# Redesigning an antibody against RNA polymerase subunit sigma-70

The target, RNA polymerase subunit sigma-70 from the Terrabacteria group: MSRPLTSSKVDSVIDIDALTSTDPAVGLKAVHALQRFQQRMEAIHVANAREQGWSWQAIAGALGVSRQAVHQKHNRRK

The starting antibody Fv, numbered sequentially along each chain: VH: EVQLVQSGRGLVRPGGSLRLSCAASGFFFSLQFMSWVRQGPGMGLEWVSTIIVLLGNPYYVDSVKGRFTISRDNSKDTLFLHMTSLRAEDTAVYYCAKDLFESPDPEGFDSWGQGTLVTVSS VL: DIVMTQSPSTLSASVGDRVTITCRASQSISNYLAWYQQKPGKAPKLLMYKASTLHTGVPSRFSGSGSGTEFTLTISSLQTDDFATYYCQKQDLLTHTFGPGTKVEIK

Computed backbone of the complex, before any changes:
């Protein structure tokens, strides 16, 4: 079978198999890694938004959280 | 245990090309930010490039833009640096490095490859 | 772009000495500063991050302080294993800048 020739990028997001593991030692580590990745991406986009002049209110609206929550979480970045 | 094992070619002429590799194990490679850092003979450390491994987004120091390409193969947990139009000042030991991922803030490179010497010489 | 400097560039010291290395940024970088130790022929080793948080396995004789534009790495009682070059690093989310290094040599 020539599977590696056709699909490697999608399959490489493959921590999906770890995320669905019936072994909680594997699954919880995968969930933790995904949470850290999401948090880093959020920090990047918040920093970019602030650089472009977005208010904390506008950022909170985009993230679906309160202004206080986003300000407390990200205000140390400047 | 986190390991970063480097390979690649060490000697090229000016204007030449070389591809470095860094095989990763012991962590979820696709969910990482991975970097290349170089050190010229007797010189300090210089950050070269970072990739958001999952998405493939690359970032470079200005001196290598247009000449170097960072990439990866997520099916083999391997990071690459493709270098073209090489110059004498690119002579260095090249390290791959993994970001520490303990919080959403940047923290530092907690794991490093053993280094690959690249010599650009006539 | 932010320029990182270190002082001194070279420092001679004896075992047991208290050693202080300074790193300065040309603009405030808050506390996003890491310190590395590097021995000849070896990859750098992370000592601490966020200016003062000690990385796992690093001896407690290492400490860091500072925020904004000035940062200090202190070794409270220098050991033989501590003769090395020390680099500070400004760490952003995607890009990075290293200081020029401070070499700690045996007196």
């Amino acid at each position: 079978m020539s599977r590696p020739l056709t699909s490697s990028k999608v399959d490489s997001v493959i921590d999906i198999d770890a995320l669905t593991s019936t072994d909680p030692a594997v699954g919880l580590k995968a969930v933790h890694a995904l949470q850290r990745f999401q948090q880093r991406m959020e920090a990047i986009h918040v920093a970019n938004a602030r650089e472009q002049g977005w208010s904390w209110q506008a950022i909170a609206g985009a993230l679906g959280v309160s202004r206080q929550a986003v300000h407390q979480k990200h205000n140390r970045r400047k | 245990e986190v390991q970063l094992v480097q390979s690649g070619r060490g000697l090229v002429r000016p204007g030449g090309s070389l591809r470095l590799s860094c095989a990763a194990s012991g962590f979820f490679f696709s969910l990482q930010f991975m970097s290349w850092v170089r050190q010229g003979p007797g010189m300090g450390l210089e950050w070269v490039s970072t990739i958001i491994v999952l998405l493939g987004n690359p970032y470079y120091v200005d001196s290598v833009k247009g000449r170097f390409t960072i990439s990866r193969d997520n099916s083999k947990d391997t990071l690459f640096l493709h270098m073209t139009s090489l110059r004498a000042e690119d002579t260095a030991v090249y390290y791959c490095a993994k970001d520490l991922f303990e919080s959403p803030d940047p923290e530092g490179f907690d794991s490093w490859g053993q280094g690959t010497l690249v010599t650009v010489s006539s | 772009d932010i320029v990182m400097t270190q002082s001194p560039s070279t420092l001679s010291a004896s075992v047991g000495d208290r050693v202080t290395i300074t790193c300065r940024a040309s603009q405030s970088i808050s506390n996003y500063l890491a310190w590395y130790q590097q021995k000849p022929g070896k990859a750098p080793k992370l000592l601490m991050y966020k200016a003062s948080t000690l990385h796992t396995g690093v001896p407690s004789r290492f400490s860091g302080s500072g925020s904004g534009t000035e940062f200090t790495l202190t070794i409270s009682s220098l050991q033989t294993d501590d003769f090395a070059t020390y680099y500070c690093q400004k760490q952003d989310l995607l890009t990075h800048t290293f200081g020029p290094g401070t070499k700690v040599e045996i007196k």

All structures here, and all verdicts on whether a replacement helps or harms binding, are computed rather than measured.

## VH L31F + VH L55E + VH P104E + VL N31D

Q: VH Leu31 lies against target Ala33, Leu34 and Phe37, VH Leu55 against Met41, and VH Pro104 against Gln39, with a backbone hydrogen bond to Arg40. VL Asn31 has no steady partner. What happens when the first becomes aromatic and the others acidic?

A: The modelled interface improves, and this variant becomes the incumbent, the design to build on. The binder shifts: VH Phe31 meets target Asp15, Ala33 and Leu34, VH Glu55 reaches Lys9, and VH Glu104 touches Lys73 and forms a backbone hydrogen bond with Arg77. VH Ser30 now bonds to target Asp15, while VL Asp31 stays unengaged. Acids plausibly suit these basic neighbours, but no replacement can be credited alone.

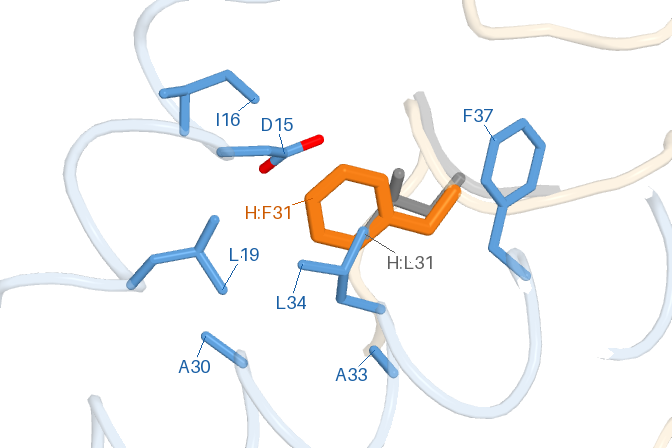
VH L31F near target Asp15, Ala33, Leu34 and Phe37, with the old side chain gray, the new one orange and the target blue. Here and below, any dashes link polar atoms that lie close in one sampled model; the description keeps to bonds found in a majority of the models.

## VH F28I + VH F31L + VH D105Y + VL L94Y

Q: VH Phe28 and Phe31 cover the target patch around Asp15 and Ala33, VH Asp105 forms salt bridges with Arg76 and Arg77, and VL Leu94 touches Ile44. What if the phenylalanines turn aliphatic and the others become tyrosine?

A: The variant underperforms badly in silico. It has no reliable pose, so contacts cannot explain the result.

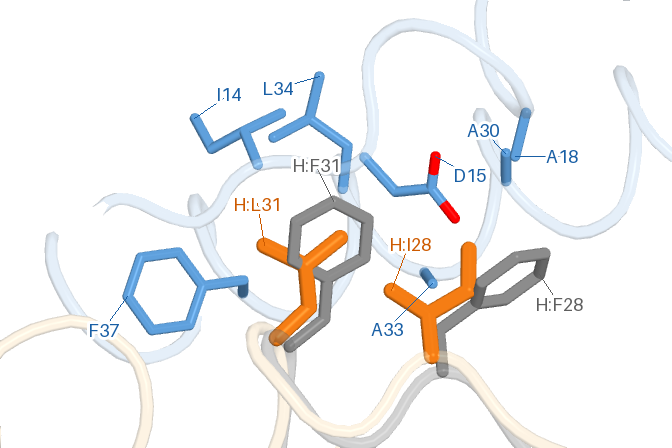
VH F28I + VH F31L near target Ala18, Ala30, Ala33 and Phe37.

## VL Y32N + VL L94F

Q: VL Tyr32 rests on target Arg76 and Arg77, and VL Leu94 on Ile44. How do asparagine and phenylalanine compare?

A: The modelled interaction gets much weaker. VL Phe94 still touches target Ile44, but VL Asn32 holds nothing steadily, and VH Glu102 loses its salt bridge to Arg36. A short amide probably cannot replace the broad face that a ring offers arginines.

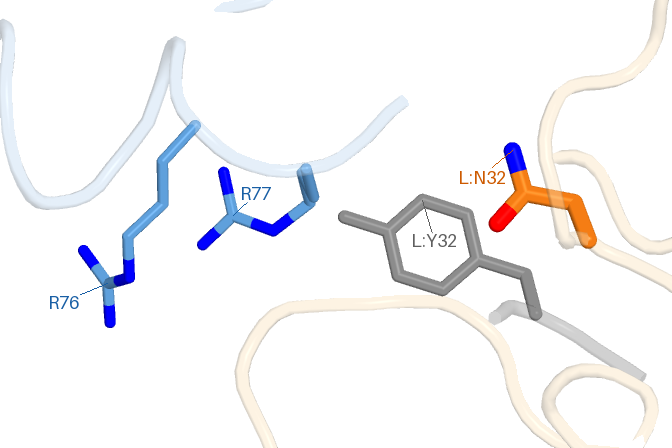
VL Y32N beside target Arg76 and Arg77.

## VH F29Y + VH S30D

Q: VH Phe29 only grazes target Asp15, whereas VH Ser30 hydrogen-bonds to it. What do tyrosine and aspartate do here?

A: Binding becomes far less likely, by the model. The binder moves, leaving VH Tyr29 brushing target Ser12 and VH Asp30 against Ser12 and Val13, without the bonds to Asp15. Repulsion between the aspartates is a likely cause.

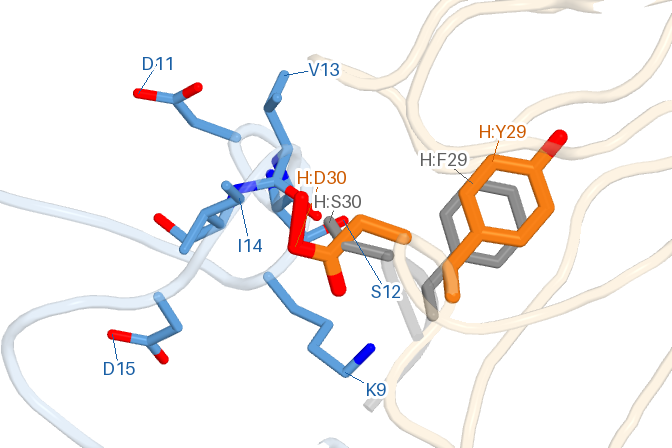
VH F29Y + VH S30D near target Ser12, Val13 and Asp15.

## VH F28Y + VH L54F + VH D99E + VH D105G

Q: VH Phe28 covers target Ala30 and its neighbours, VH Leu54 touches Phe37, VH Asp99 pairs with Arg40, and VH Asp105 with Arg76 and Arg77. What if the first three grow and the last becomes glycine?

A: The modelled interface deteriorates. VH Tyr28 and Glu99 keep the old contacts and VH Phe54 adds target Ser12 and Ile16, but VH Gly105 disengages. The lost salt bridges may outweigh the extra packing.

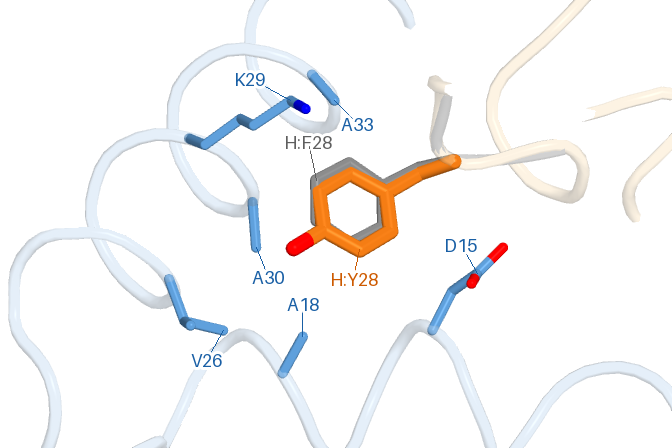
VH F28Y among target Ala18, Lys29, Ala30 and Ala33.

## VH F101L + VL Y32F

Q: VH Phe101 lies on target Gln39 and Arg40, and VL Tyr32 on Arg76 and Arg77. What comes of trimming them to leucine and phenylalanine?

A: This variant greatly outperforms the incumbent in silico and takes its place. VH Leu101 settles against target Arg36, Phe37 and Arg40, while VL Phe32 keeps its arginine partners without a hydroxyl. New backbone hydrogen bonds join VH Glu102 to target Arg36 and VH Ser103 to Arg40. Leucine may let the loop sit closer, though neither replacement is tested alone.

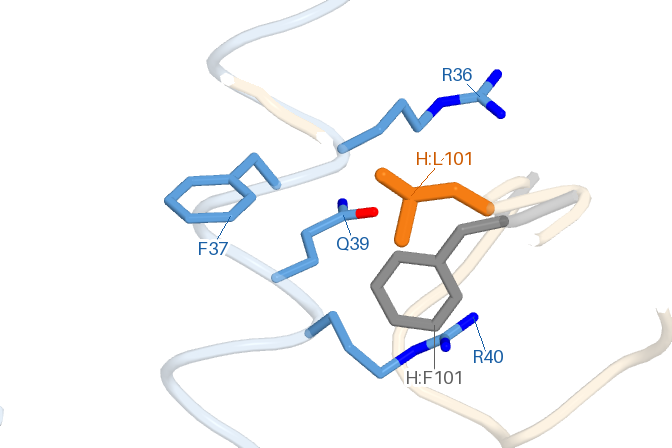
VH F101L beside target Arg36, Phe37, Gln39 and Arg40.

## VH D105W + VL L94Y

Q: VH Asp105 pairs with target Arg76 and Arg77, and VL Leu94 touches Ile44. How do tryptophan and tyrosine fare?

A: The modelled interaction weakens sharply. VH Trp105 lies on target Arg77 without salt bridges, and VL Tyr94 adds a hydrogen bond to Asn48. Bulk seems a poor substitute for charge.

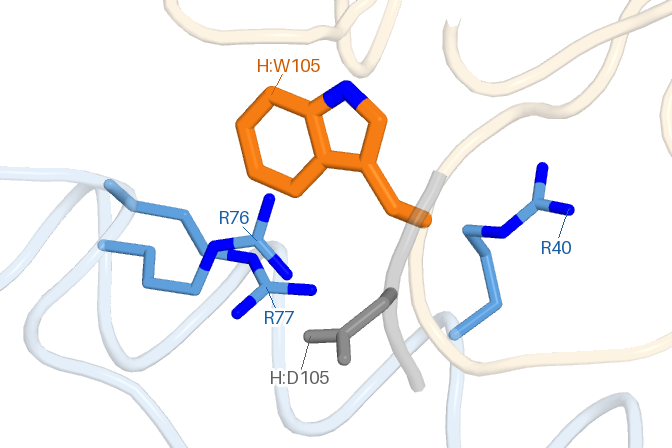
VH D105W near target Arg40, Arg76 and Arg77.

## VH F31H + VH F33Y

Q: VH Phe31 contacts target Asp15, Ala33, Leu34 and Phe37, while VH Phe33 contacts Phe37, Arg40, Met41 and Ile44. What if both rings become more polar?

A: The variant is much less likely to bind, by the model, and cannot be placed with confidence. Burying polar groups on this largely hydrophobic surface may be costly.

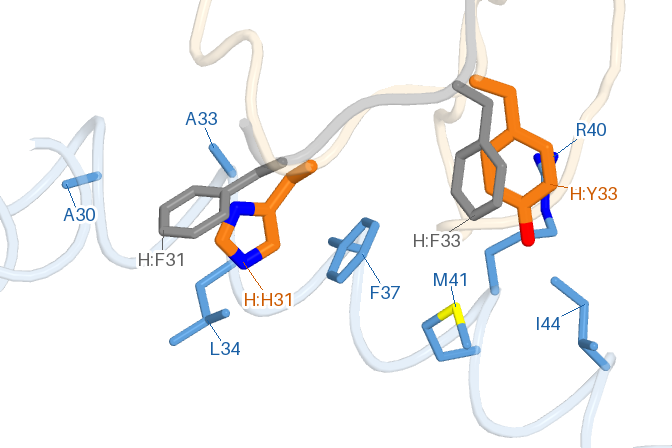
VH F31H + VH F33Y overlaid on the incumbent's pose, near target Leu34, Phe37 and Met41.

## VH F28Y + VL F32D

Q: VH Phe28 sits on target Ala18, Lys29, Ala30 and Ala33, and VL Phe32 on Arg76 and Arg77. What follows from adding a hydroxyl to the first and making the second an acid?

A: The variant underperforms in silico. VH Tyr28 gains a hydrogen bond to the backbone of target Val26, but VL Asp32 hardly reaches Arg77. That VL position appears to need a ring more than an opposite charge.

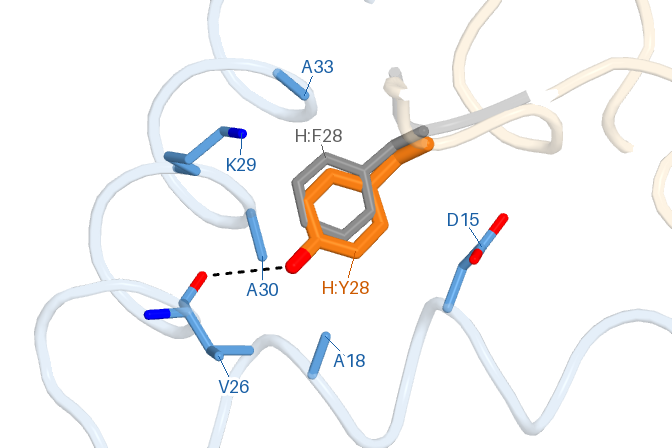
VH F28Y near target Val26, Lys29 and Ala30.

## VH I52F + VL F32V

Q: VH Ile52 touches target Phe37 and Met41, and VL Phe32 supports Arg76 and Arg77. What if the first gains a ring and the second gives one up?

A: The modelled interface deteriorates severely, leaving no trustworthy pose. Crowding at VH 52 and lost packing at VL 32 are possible, but no contacts confirm either.

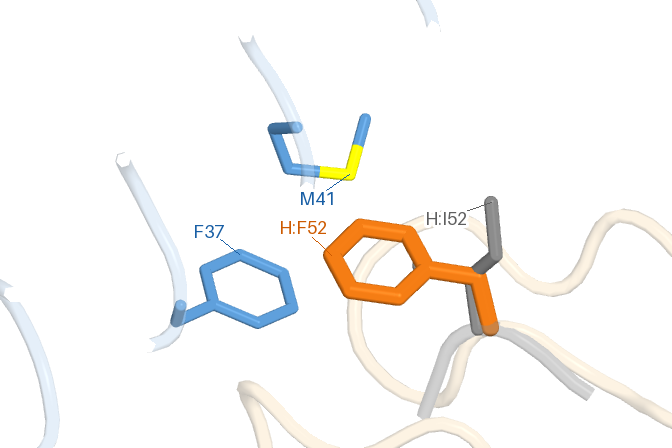
VH I52F overlaid on the incumbent's pose, beside target Phe37 and Met41.

## VH F28Y + VH L54H + VH L101D + VL L93Y

Q: VH Phe28 covers the target's alanine patch, VH Leu54 touches Ser12 and Phe37, VH Leu101 spans Arg36, Phe37 and Arg40, and VL Leu93 meets Ala43, Ile44 and Arg77. How do more polar side chains fare at all four?

A: The modelled interaction gets far weaker. VH Asp101 keeps only target Arg36, VH His54 only Phe37, and the backbone bonds from VH Ser103 and Asp105 to Arg40 disappear. Despite the nearby arginines, VH 101 probably serves as a hydrophobic anchor.

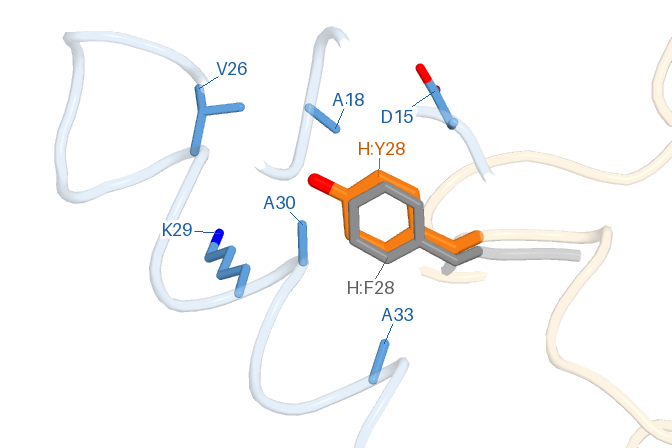
VH F28Y beside target Ala18, Lys29, Ala30 and Ala33.

## VH I52H + VL D31W

Q: VH Ile52 lies against target Phe37 and Met41, and in this incumbent VL Asp31 forms a salt bridge with Arg76. What do histidine and tryptophan bring?

A: By the model, binding is much less likely. VH His52 trades target Phe37 for Ile44, VL Trp31 finds no steady partner, and VL Phe32 leaves Arg76. Lost charge pairing and poorer hydrophobic packing may both contribute.

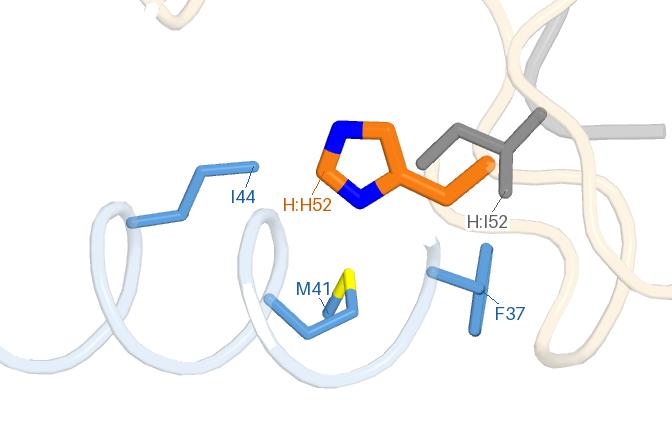
VH I52H near target Phe37, Met41 and Ile44.

## VH S30A + VH L101P + VH S103F + VL L93I

Q: VH Ser30 bonds to target Asp15 and VH Ser103 to Arg40, while VH Leu101 sits by Phe37 and VL Leu93 by Ile44. What if the serines turn nonpolar and the leucines change shape?

A: The variant underperforms by a wide margin in silico. In a shifted pose, VH Ala30 detaches, VH Pro101 merely skims target His32 and Arg36, and VH Phe103 moves to Gln35 and Gln39. VL Ile93 keeps its packing, so the likelier causes are the missing hydroxyl at VH 30 and a reshaped VH loop.

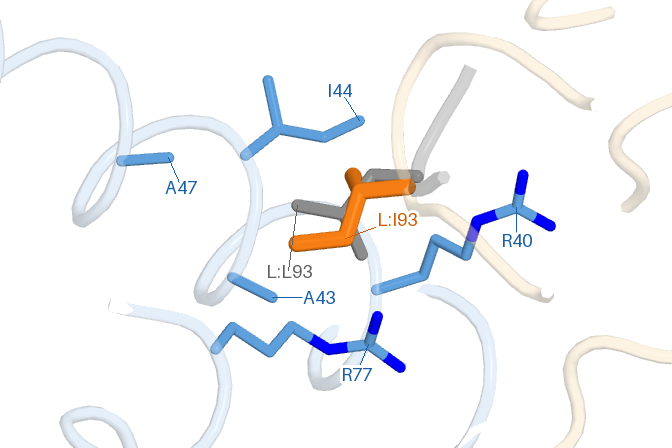
VL L93I among target Arg40, Ala43, Ile44 and Arg77.

## VL L93Y + VL L94I

Q: Both VL leucines touch target Ile44, and VL Leu93 also reaches Ala43 and Arg77. How do tyrosine and isoleucine compare?

A: The modelled interaction gets weaker. Both retain their contacts, and VL Tyr93 adds a hydrogen bond to target Arg77. Elsewhere, VH Glu104 leaves target Lys73 and VH Asp77 approaches the like-charged Asp15, which may offset the local gain.

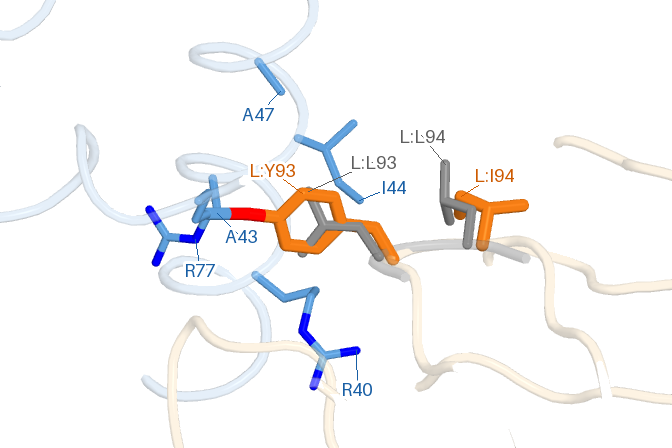
VL L93Y + VL L94I near target Ala43, Ile44 and Arg77.

## VH S30G + VH D105T + VH P106L + VL S30T

Q: VH Ser30 bonds to target Asp15, while VH Asp105, VH Pro106 and VL Ser30 gather around target Arg76 and Arg77. What happens with glycine, threonine, leucine and threonine, respectively?

A: The modelled interface deteriorates greatly. The binder shifts, and every new residue makes only glancing contact. Removing polar anchors in separate parts of the site probably loosens the whole fit.

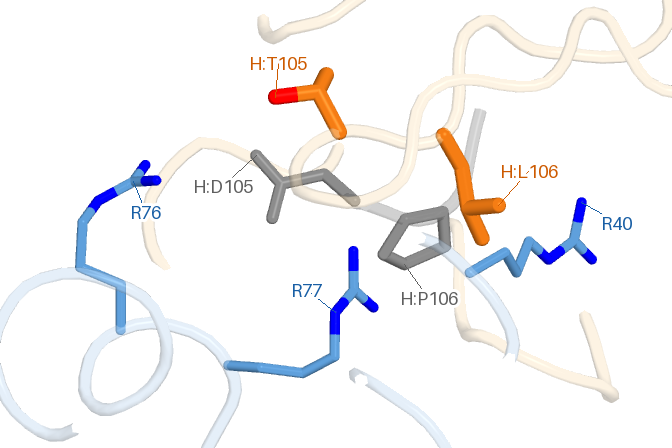
VH D105T + VH P106L beside target Arg40, Arg76 and Arg77.

## VH F31H + VH E104Y + VH D105R + VL L93V

Q: VH Phe31 sits by target Leu34, VH Glu104 by Lys73, VH Asp105 by Arg76 and Arg77, and VL Leu93 by Ile44. What if the acids become tyrosine and arginine while the others shrink?

A: The variant is far less likely to bind, by the model, and its placement is uncertain. Arginine facing arginines could be repulsive, although the replacements cannot be separated.

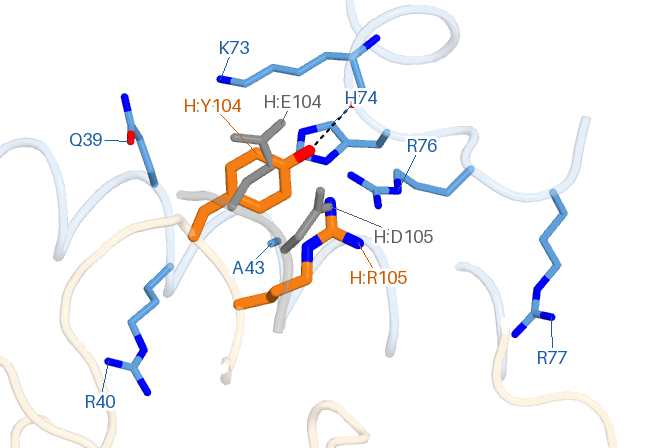
VH E104Y + VH D105R near target Lys73, Arg76 and Arg77.

## VH Q32E + VH F33D + VH D99I + VH D105N

Q: VH Gln32 grazes target Phe37 and VH Phe33 presses against it, while VH Asp99 pairs with Arg40 and VH Asp105 with Arg76 and Arg77. What if the negative charges move to the first two positions?

A: The variant underperforms heavily in silico, with no dependable pose. Net charge is unchanged, which suggests that where the acids sit matters, as may the lost ring.

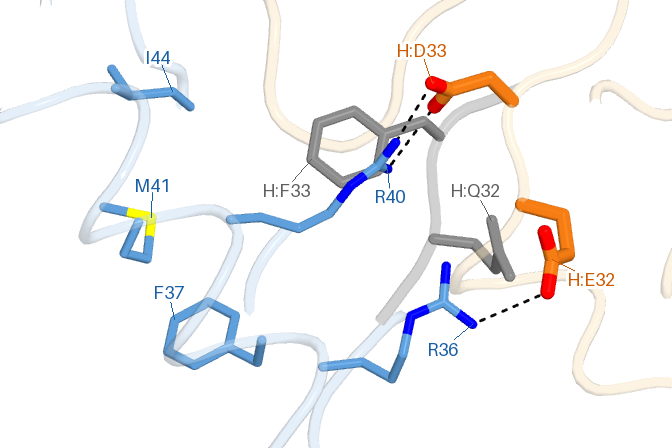
VH Q32E + VH F33D near target Phe37, Arg40 and Met41.

## VH D105F + VH E107L

Q: VH Asp105 forms salt bridges with target Arg76 and Arg77, and VH Glu107 with Arg40. How do hydrophobic replacements fare?

A: The modelled interaction weakens. VH Phe105 rests on target Arg77, VH Leu107 has no lasting contact, and the loop loses backbone bonds to Arg36 and Arg40. The acids probably help hold it against the target.

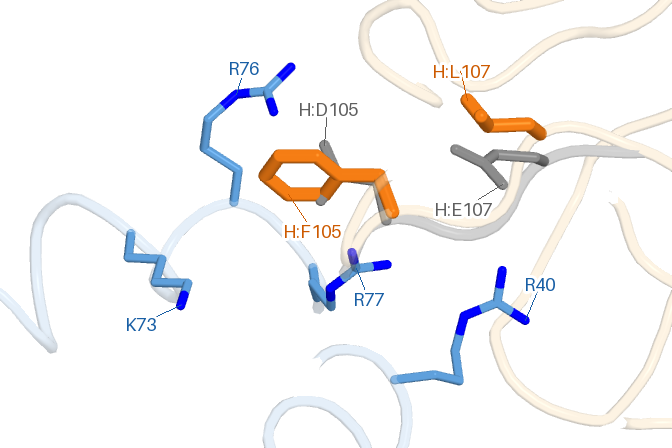
VH D105F + VH E107L near target Arg40, Arg76 and Arg77.

## The resulting design

The overall best carries VH L31F + VH L55E + VH F101L + VH P104E + VL N31D + VL Y32F. It far outperforms the starting antibody in silico, and its interface is predicted with confidence.

Its sequence: VH: EVQLVQSGRGLVRPGGSLRLSCAASGFFFSFQFMSWVRQGPGMGLEWVSTIIVLEGNPYYVDSVKGRFTISRDNSKDTLFLHMTSLRAEDTAVYYCAKDLLESEDPEGFDSWGQGTLVTVSS VL: DIVMTQSPSTLSASVGDRVTITCRASQSISDFLAWYQQKPGKAPKLLMYKASTLHTGVPSRFSGSGSGTEFTLTISSLQTDDFATYYCQKQDLLTHTFGPGTKVEIK

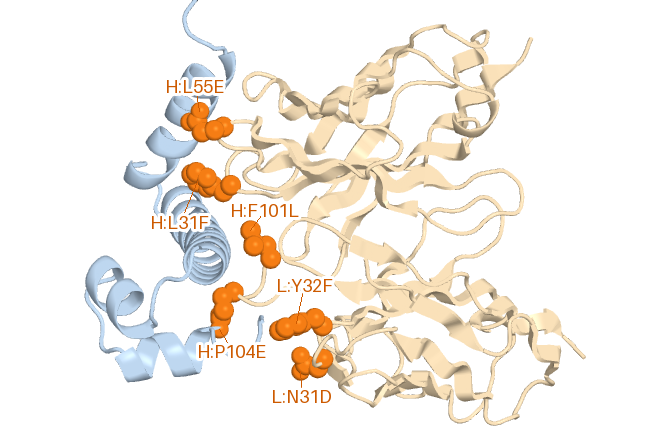
The whole complex, with the target pale blue, the binder pale orange and the replaced side chains as orange spheres.

## What this target wants

Every variant combines replacements, so preferences at single positions remain inferences. Along the target helix from Ala30 to Ile44, the predictions favor nonpolar side chains: phenylalanine at VH 28, 31 and 33, isoleucine at VH 52, and leucine at VH 54, VH 101, VL 93 and VL 94.

Around that core, they favor precisely placed acids. VH Asp99 and Glu107 pair with target Arg40, VH Glu102 with Arg36, VH Asp105 with Arg76 and Arg77, and VL Asp31 with Arg76, while VH Glu104 lies against Lys73. They also favor a ring at VL 32 against target Arg76 and Arg77, and a small hydrogen-bond donor, serine, at VH 30 facing target Asp15.

The predictions argue against polar groups in the hydrophobic core, an acid beside target Asp15, and trading salt bridges for bulk. An added hydrogen bond or a larger contact patch is no assurance of stronger predicted binding when existing anchors are lost.